The target was an acetylhydrolase from Actinomycetota.

Target sequence: MTLALAYPPPPKGTMVTPTTIGGVRAEDIRPPGVAESRVLLYAHGGGYAVGSARSHRALVAAIGTAADARVISLDYRMGPEHPYPAAVDDGLAAYRELVAQGVDPSRIAIAGDSAGAGLTLAVALRLRETGEALPAVLGLICPWPDLTPGAHVRRGPAPRDAALTADLLIRFADAYLPSGQDPAEPTISPMFADLAGLPPIVMHSGGDDILASDARELEKRARAGGVDIEHRAYDGLWHDFHLFSPFLSGPSGDAPQELGRALGRRLGPG

Starting nanobody (the binder), numbered sequentially along its chain: DVQLVESGGGLVQPGGSLRLSCAASESISYIYPMAWYRQGPGEQRELVAVILGLDKTLYADSVKGRFTISRDNAKNMVYLLMSNLRPEDTAVYYCNRFDDGPWGQGTQVTVSS

In silico complex, binder last:
């Protein structure tokens, strides 16, 4: 993983401090004026193989500002060097450490984009399985919740996605999954999990995203399981368009802030 | 990592034009997005233009209508055509992948009478 400067920079006055949470490297990002007792635990996208807290710093700072929360943005372990379940273990360890440090789960949101949205769901599923206190809300940006080969039949061609292809998804899944691993396991492909009992979900998707059908199917399954889900689809937008929001106008340019406001409405007071 | 080398900068008068080039050390046909950044004296690096797949392009408001990003995958090149240049466009220009990769030395653009 090559070090790169984050671009665009986070809002002026934002404090960014390297930290470790639950043994996981992270950035503690504190936009000016946010409630320090409200925490957004964030998992970046990048197919479980690329990306970093640094590459997503500006995006997550915008979300945290709008949510009135500080952000713990994880540099979780990734494939192929650290295949499944390393990323899920890291997300879970970070959440557990926040709770152990006294952060009230009603003031924790877990969110992520693409693979990180899948990770967000996976962590929530593990917490539910063990009977641990769940976060107040989950945030999903353009989720990748189905790593199975069969998903590509449902997705079909995606001629309008400017950012993601079926070939890239295949390569990412190959890097993440150990040889012989069943890709349909619930904490690999949350699409196939029983979703009943998960926290409220705020989800954004792009209409031209190859994963748009994944988001629709996930919404359908979440509602069937009785999960409170709030889904906004953005017509004409490609996979992970939130990363490009400074160049977008209208609702698309406000998407990170809209996600943050929706998350913030569900977090307990600071 | 793909090595990226910027060139084509120089001294130009206001209203002039320059074409910047970014040569990649290996194929970039699978790399999306590619972008141009700039950094003025004492300023933070800013993103000025992005090229995604399907020839989709995005521009910062400050350069929209004046700059054009393009790529030639067969030659492993990314370009920035700059027209109607202004003194505030003075900066070192870099190309890079949107979210990662080492930075090159850049190419200086100076807009001055």
């Amino acid at each position: 993983m090559t070090l790169a400067l984050a671009y665009p920079p986070p809002p002026k006055g934002t404090m960014v401090t390297p930290t470790t949470i639950g043994g996981v490297r992270a950035e503690d990002i504190r936009p000016p004026g946010v409630a320090e007792s409200r925490v957004l635990l964030y998992a970046h996208g990048g197919g479980y193989a690329v990306g970093s807290a640094r590459s997503h710093r500006a995006l997550v700072a915008a979300i945290g500002t709008a949510a009135d929360a500080r952000v713990i943005s994880l540099d979780y372990r990734m494939g192929p060097e650290h295949p499944y379940p390393a990323a899920v273990d890291d997300g879970l360890a970070a959440y557990r450490e926040l709770v152990a440090q006294g952060v009230d789960p009603s003031r924790i949101a877990i969110a992520g984009d693409s693979a990180g949205a899948g990770l967000t769901l996976a962590v929530a599923l593990r917490l539910r399985e063990t009977g641990e206190a769940l976060p107040a809300v989950l945030g999903l940006i353009c989720p990748w919740p189905d790593l199975t080969p069969g998903a590509h039949v449902r997705r079909g061609p995606a001629p309008r996605d400017a950012a993601l292809t079926a070939d890239l998804l295949i390569r990412f899944a190959d890097a993440y999954l150990p040889s012989g691993q069943d890709p349909a396991e619930p904490t690999i492909s949350p699409m196939f999990a029983d979703l009943a009992g998960l926290p409220p979900i705020v989800m954004h998707s792009g209409g031209d995203d190859i994963l748009a059908s994944d988001a629709r199917e996930l919404e359908k399954r979440a509602r069937a399981g009785g999960v409170d889900i709030e889904h906004r689809a953005y017509d004409g937008l490609w996979h992970d368009f939130h990363l490009f929001s400074p160049f977008l106008s209208g609702p698309s340019g406000d998407a990170p802030q809209e996600l943050g406001r929706a998350l913030g409405r569900r977090l307990g007071p600071g | 990592d793909v090595q990226l080398v910027e060139s084509g900068g120089g001294l130009v008068q206001p209203g002039g034009s320059l074409r910047l080039s970014c040569a990649a050390s290996e194929s970039i046909s699978y790399i999306y997005p590619m972008a141009w950044y700039r950094q003025g004296p004492g300023e933070q690096r800013e993103l000025v233009a992005v090229i995604l797949g399907l020839d989709k392009t995005l521009y910062a408001d400050s350069v929209k209508g004046r700059f054009t990003i393009s790529r030639d995958n067969a030659k492993n090149m990314v370009y920035l055509l700059m027209s109607n240049l202004r003194p505030e466009d003075t900066a070192v220009y870099y190309c890079n992948r949107f979210d990662d990769g080492p930075w090159g030395q850049g190419t200086q653009v100076t807009v001055s009478s």

All structures described here, and all gains, losses and neutral effects, were computational estimates rather than measurements.

## Candidate 1

The first substitutions were Y32→P in CDR1, L54→Y in CDR2 and D99→L in CDR3. Y32 had no steady contact, L54 lay against target R160, D161 and A162, and D99 grazed target S55. Predicted binding was higher, and this candidate became the parent. P32 settled on target A163 and T165, Y54 kept R160 and D161, and L99 brushed target L243 and other residues. Proline may have helped by stiffening CDR1 against the target's loop, although its effect was not isolated.

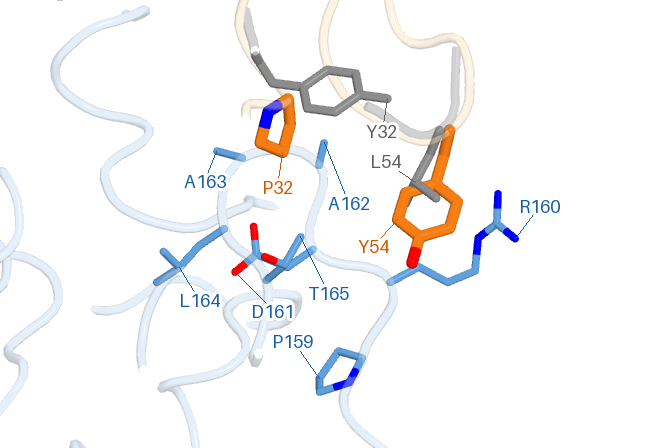
L54→Y and Y32→P beside target residues P159 to T165, with old side chains gray, new ones orange and the target blue. Each close-up shows one of several predicted models, with close polar atoms joined by dashes; the text follows the consensus of the predictions, so the two can differ.

## Candidate 2

L58→G and Y59→R in CDR2 accompanied D100→N in CDR3. L58 had rested on target F244 and F247, Y59 had skimmed F247, and D100 had hydrogen-bonded to target S52 and formed a salt bridge with target R54. The variant was classed as sharply lowering predicted affinity. The pose shifted, G58 and R59 held no steady contact, and N100 only grazed target V50. Losing hydrophobic cover and a charge pair together probably explained the fall.

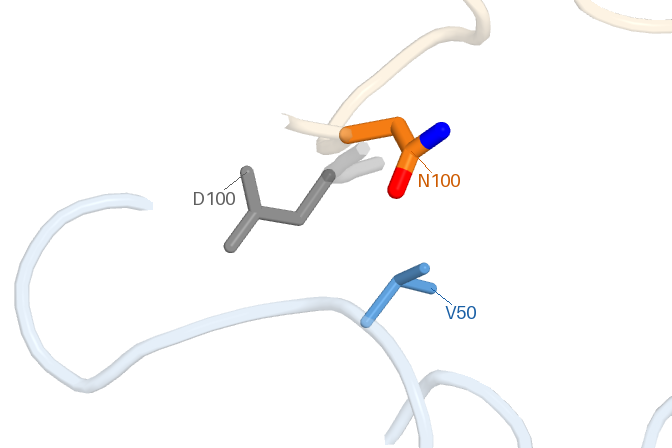
D100→N near target V50, with the parent laid onto the new pose.

## Candidate 3

L52→D, Y54→P and L58→F all lay in CDR2. L52 had packed against target A162, W238 and F244, Y54 against R160 and D161, and L58 against F244 and F247. The combination was expected to weaken binding greatly. No reliable pose emerged. Burying aspartate against aromatic rings, without a compensating partner, was one plausible cause.

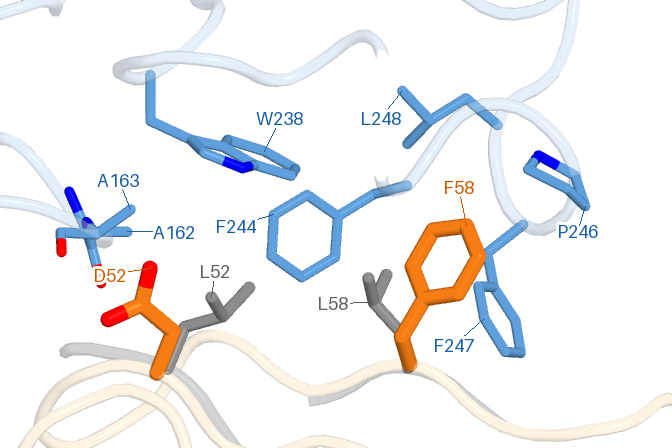
L58→F and L52→D near target W238, F244 and F247, with the variant laid onto the parent's pose.

## Candidate 4

L52→K replaced the same leucine, alongside Y59→F and L99→G, where the old residues had only brushed the target. One would expect this variant to bind far more weakly than the parent. Again the complex could not be placed with confidence, suggesting that the nonpolar site around binder position 52 disfavored either charge.

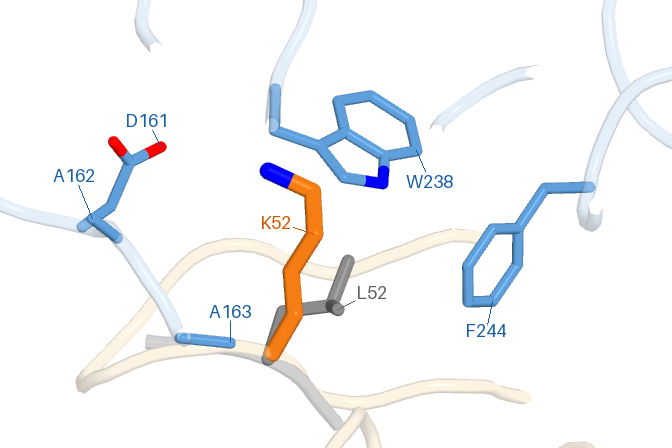
L52→K near target A162, W238 and F244.

## Candidate 5

P33→V in CDR1 joined L52→M and G53→L. P33 had touched target A163 and F244, L52 had touched A162, W238 and F244, and G53 had made a backbone-to-backbone hydrogen bond with A162. Predicted binding strength grew, making this the new parent. V33 kept proline's partners, M52 additionally reached A163, and L53 preserved the hydrogen bond while packing on A162. Flexible methionine and the added leucine probably filled out the fit against the target's alanines.

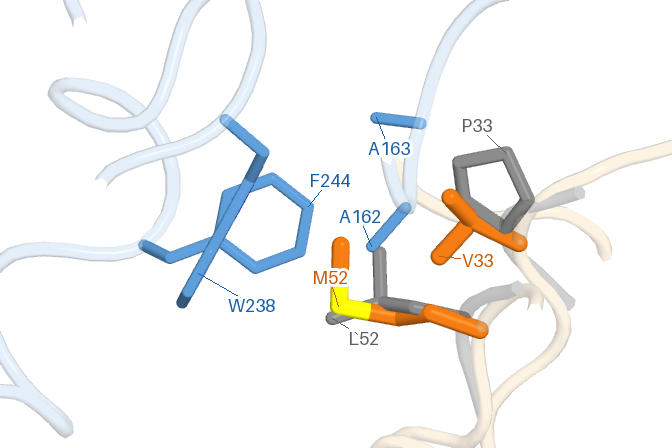
L52→M and P33→V near target A162, A163, W238 and F244.

## Candidate 6

Y30→E in CDR1 came with P32→L and L58→F. Y30 had grazed target D167 and R171, P32 had packed on A163 and L168, and L58 on W238, F244 and F247. The set was notable for impairing predicted binding. E30 formed a salt bridge with R171 and F58 kept leucine's partners, but L32 traded A163 for target L164. The new charge pair apparently could not offset a poorer fit elsewhere.

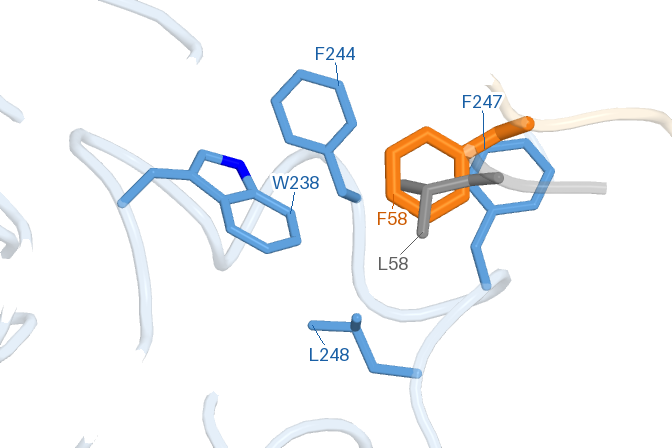
L58→F near target W238, F244, F247 and L248.

## Candidate 7

V33→I was combined with F98→P and D100→A in CDR3. V33 had contacted target A163 and F244, F98 had covered L243 and F244, and D100 by now only skimmed target V50. Predicted binding was about steady, and the parent was kept. I33 retained both partners, P98 merely grazed target L3, and A100 had no steady contact. Binder L99 gained target H56, but the contacts did not clearly explain why losing the ring cost so little.

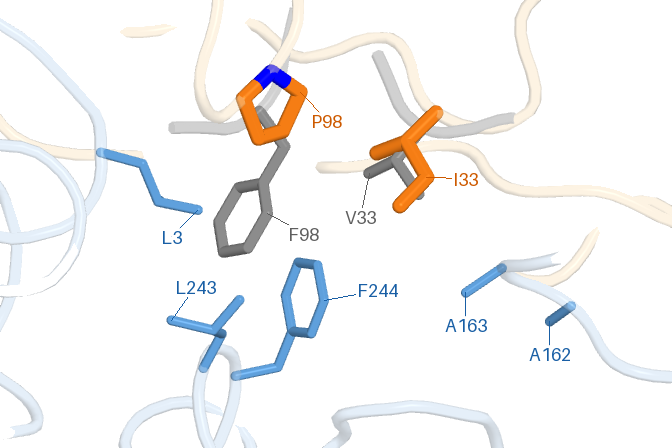
V33→I and F98→P near target L3, A163, L243 and F244.

## Candidate 8

The substitutions were Y30→T, L53→N and Y54→F. Y30 had brushed target D167 and R171, L53 had bonded to and packed on A162, and Y54 had lain on R160 and D161. The variant was rated as roughly preserving predicted affinity and was not carried forward. T30 remained peripheral, N53 added a hydrogen bond to the D161 backbone, and F54 kept both partners. The tyrosine hydroxyl therefore seemed dispensable.

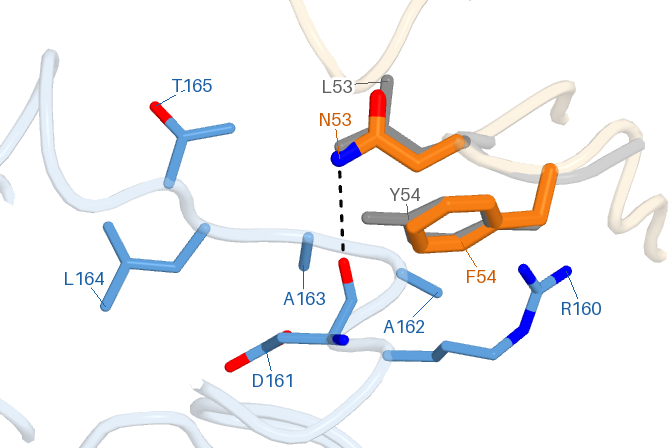
L53→N and Y54→F beside target residues R160 to T165.

## Candidate 9

V50→A in the binder's CDR2 accompanied Y59→S and F98→D. Both V50 and F98 had packed on target F244, F98 also on L243, while Y59 had grazed F247. These changes were expected to weaken binding severely. The pose moved, A50 and D98 made no steady contact, and binder L99 lost L243. Since proline had been tolerated at 98, the added charge or the smaller residue at 50 seemed likelier causes than loss of the ring alone.

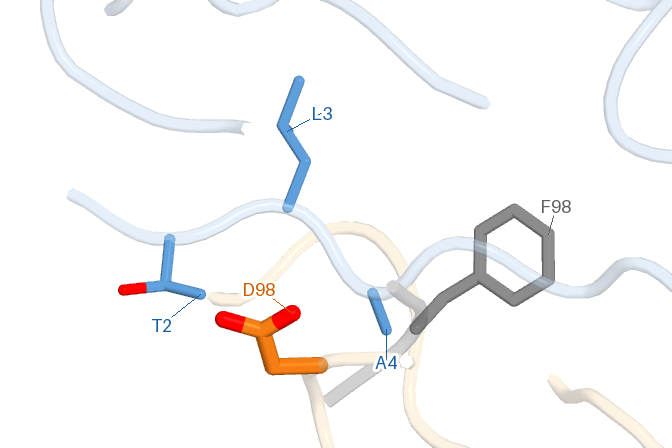
F98→D near target T2, L3 and A4, with the parent laid onto the new pose.

## Candidate 10

Y30→P, Y54→A and L99→G were tried together. Y30 had been marginal, Y54 had rested on target R160 and D161, and L99 on S55 and L243. Weaker binding than the parent's would be expected of this variant. P30 stayed marginal, while A54 and G99 lost steady contact, presumably because they were too short to reach.

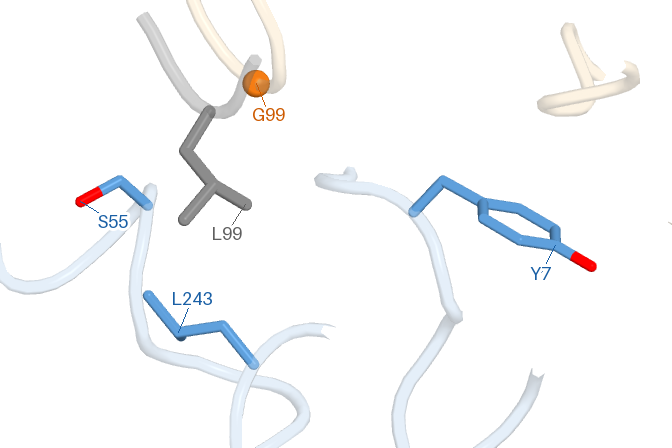
L99→G near target Y7, S55 and L243.

## Candidate 11

P32→F, M52→L and Y54→F followed. P32 and M52 had shared target A163, among other partners, and Y54 had touched R160 and D161. Computed binding strength shrank drastically. F32, L52 and the unchanged V33 all lacked contact with A163, and F54 kept only R160. As F54 had been tolerated earlier, the loosened packing around A163 was the likelier cause.

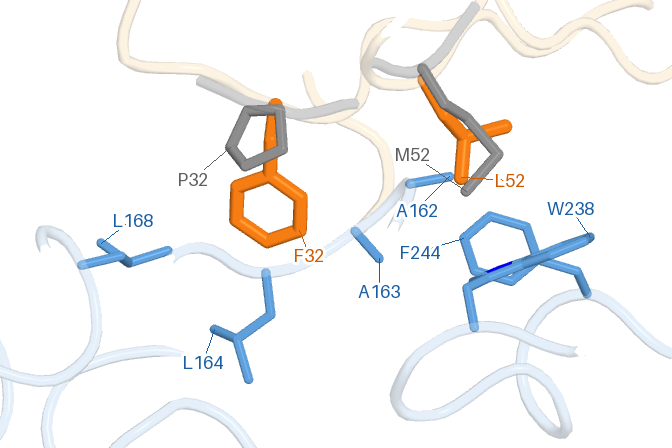
M52→L and P32→F near target A163, L168, W238 and F244.

## Candidate 12

L58→D, L99→K and D100→E made up the next set. L58 had covered target W238, F244 and F247, L99 had packed on S55 and L243, and D100 had skimmed target V50. The set stood out for badly impairing predicted binding. No dependable pose was found, probably because charges replaced two leucines that had covered largely nonpolar surface.

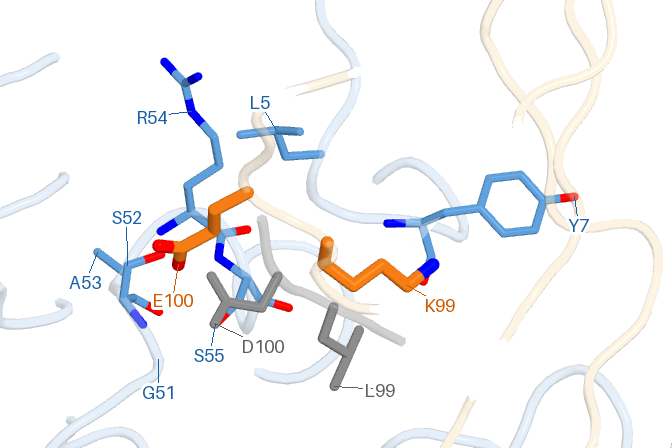
L99→K and D100→E near target Y7 and G51 to S55, with the variant laid onto the parent's pose.

## Candidate 13

M52→L, Y54→L and L99→D restored three starting residues. M52 had spanned target A162, A163, W238 and F244, Y54 had met R160 and D161, and L99 had met S55 and L243. Predicted binding was lower. L52 and V33 lost A163, while L54 and D99 only grazed the target. The loss appeared to be spread over several sites.

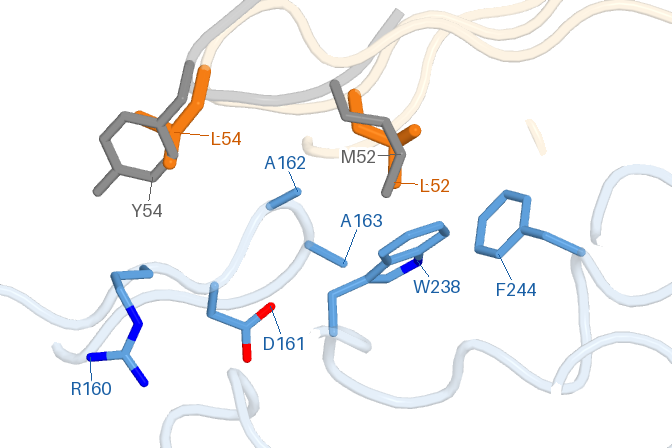
M52→L and Y54→L near target R160 to A163, W238 and F244.

## Candidate 14

P32→V, M52→W and Y54→H altered residues that had together lined target R160 to A163, with M52 also on W238 and F244. The variant was classed as strongly lowering modelled affinity. The pose shifted: V32 lost A163, W52 lost A162, H54 scarcely touched the target, and the L53 backbone hydrogen bond disappeared. Tryptophan may have been too bulky for the space methionine occupied.

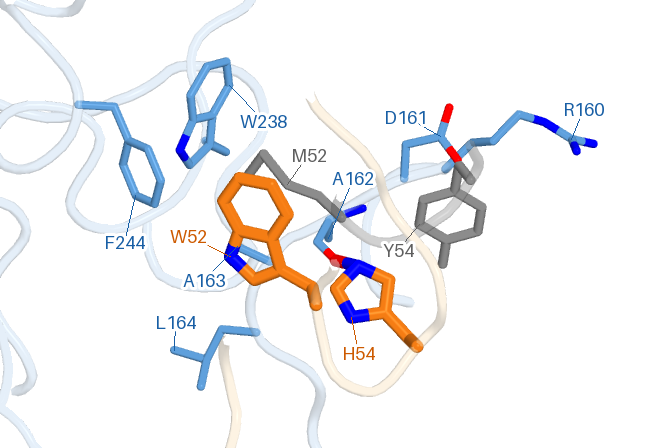
M52→W and Y54→H near target R160 to L164, W238 and F244.

## Candidate 15

P32→Y joined V50→Y and K56→M in CDR2. P32 had touched target A163 and L168, binder V50 had touched F244, and K56 had lain along A162 and W238. The combination was expected to weaken binding substantially. M56 kept lysine's partners and Y50 gained F247, but the pose shifted, Y32 lacked A163 and L99 lost L243. The larger rings may have displaced the binder.

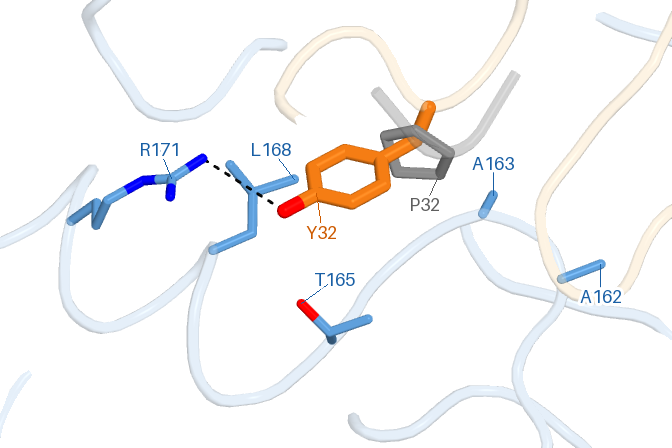
P32→Y near target A162, A163, T165, L168 and R171.

## Candidate 16

Y30→E, L53→F and L99→F were combined. Y30 had grazed target D167 and R171, L53 had engaged A162, and L99 had packed on S55 and L243. One would expect this variant to bind about as tightly as the parent, which was retained. E30 paired with R171, F53 kept the hydrogen bond and extended to A163, T165 and L168, and F99 added H56. Binder V33 lost A163, possibly offsetting these gains.

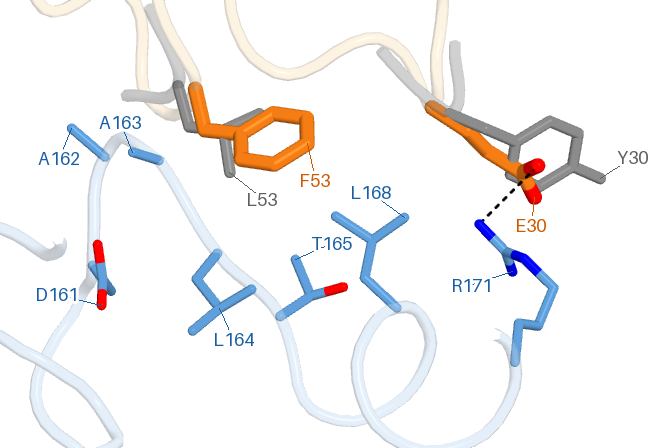
L53→F and Y30→E near target D161 to T165, L168 and R171.

## What the target favored

The best design was candidate 5, carrying Y32→P, P33→V, L52→M, G53→L, L54→Y and D99→L. It was predicted to bind better than the start, with moderate confidence in its interface.

Final sequence: DVQLVESGGGLVQPGGSLRLSCAASESISYIPVMAWYRQGPGEQRELVAVIMLYDKTLYADSVKGRFTISRDNAKNMVYLLMSNLRPEDTAVYYCNRFLDGPWGQGTQVTVSS

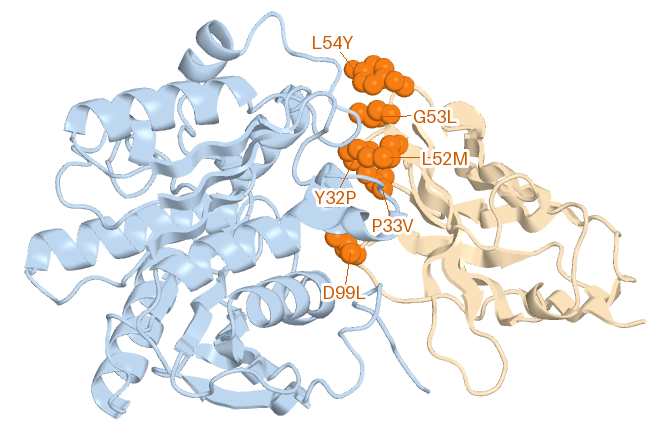
The whole final complex, target pale blue and binder pale orange, with side chains that differ from the start as orange spheres.

Because substitutions always came in groups, preferences at single positions remained inferences. The predictions favored covering target W238, F244 and F247 with medium-sized nonpolar side chains: valine at binder 50, methionine at 52 and leucine at 58, supported by framework L47. Along the target's R160 to A163 loop, they favored proline at binder 32, valine or isoleucine at 33, tyrosine or phenylalanine at 54, and an intact backbone hydrogen bond from 53. Leucine or phenylalanine at 99 suited target L243.

Binder position 30 and the side chain at 53 tolerated variety, and extra polar bonds there brought no evident gain. The predictions argued against charges at 52, 58, 98 or 99, bulky rings at 32, 50 or 52, and trimming 50, 54, 58 or 99 down to alanine or glycine.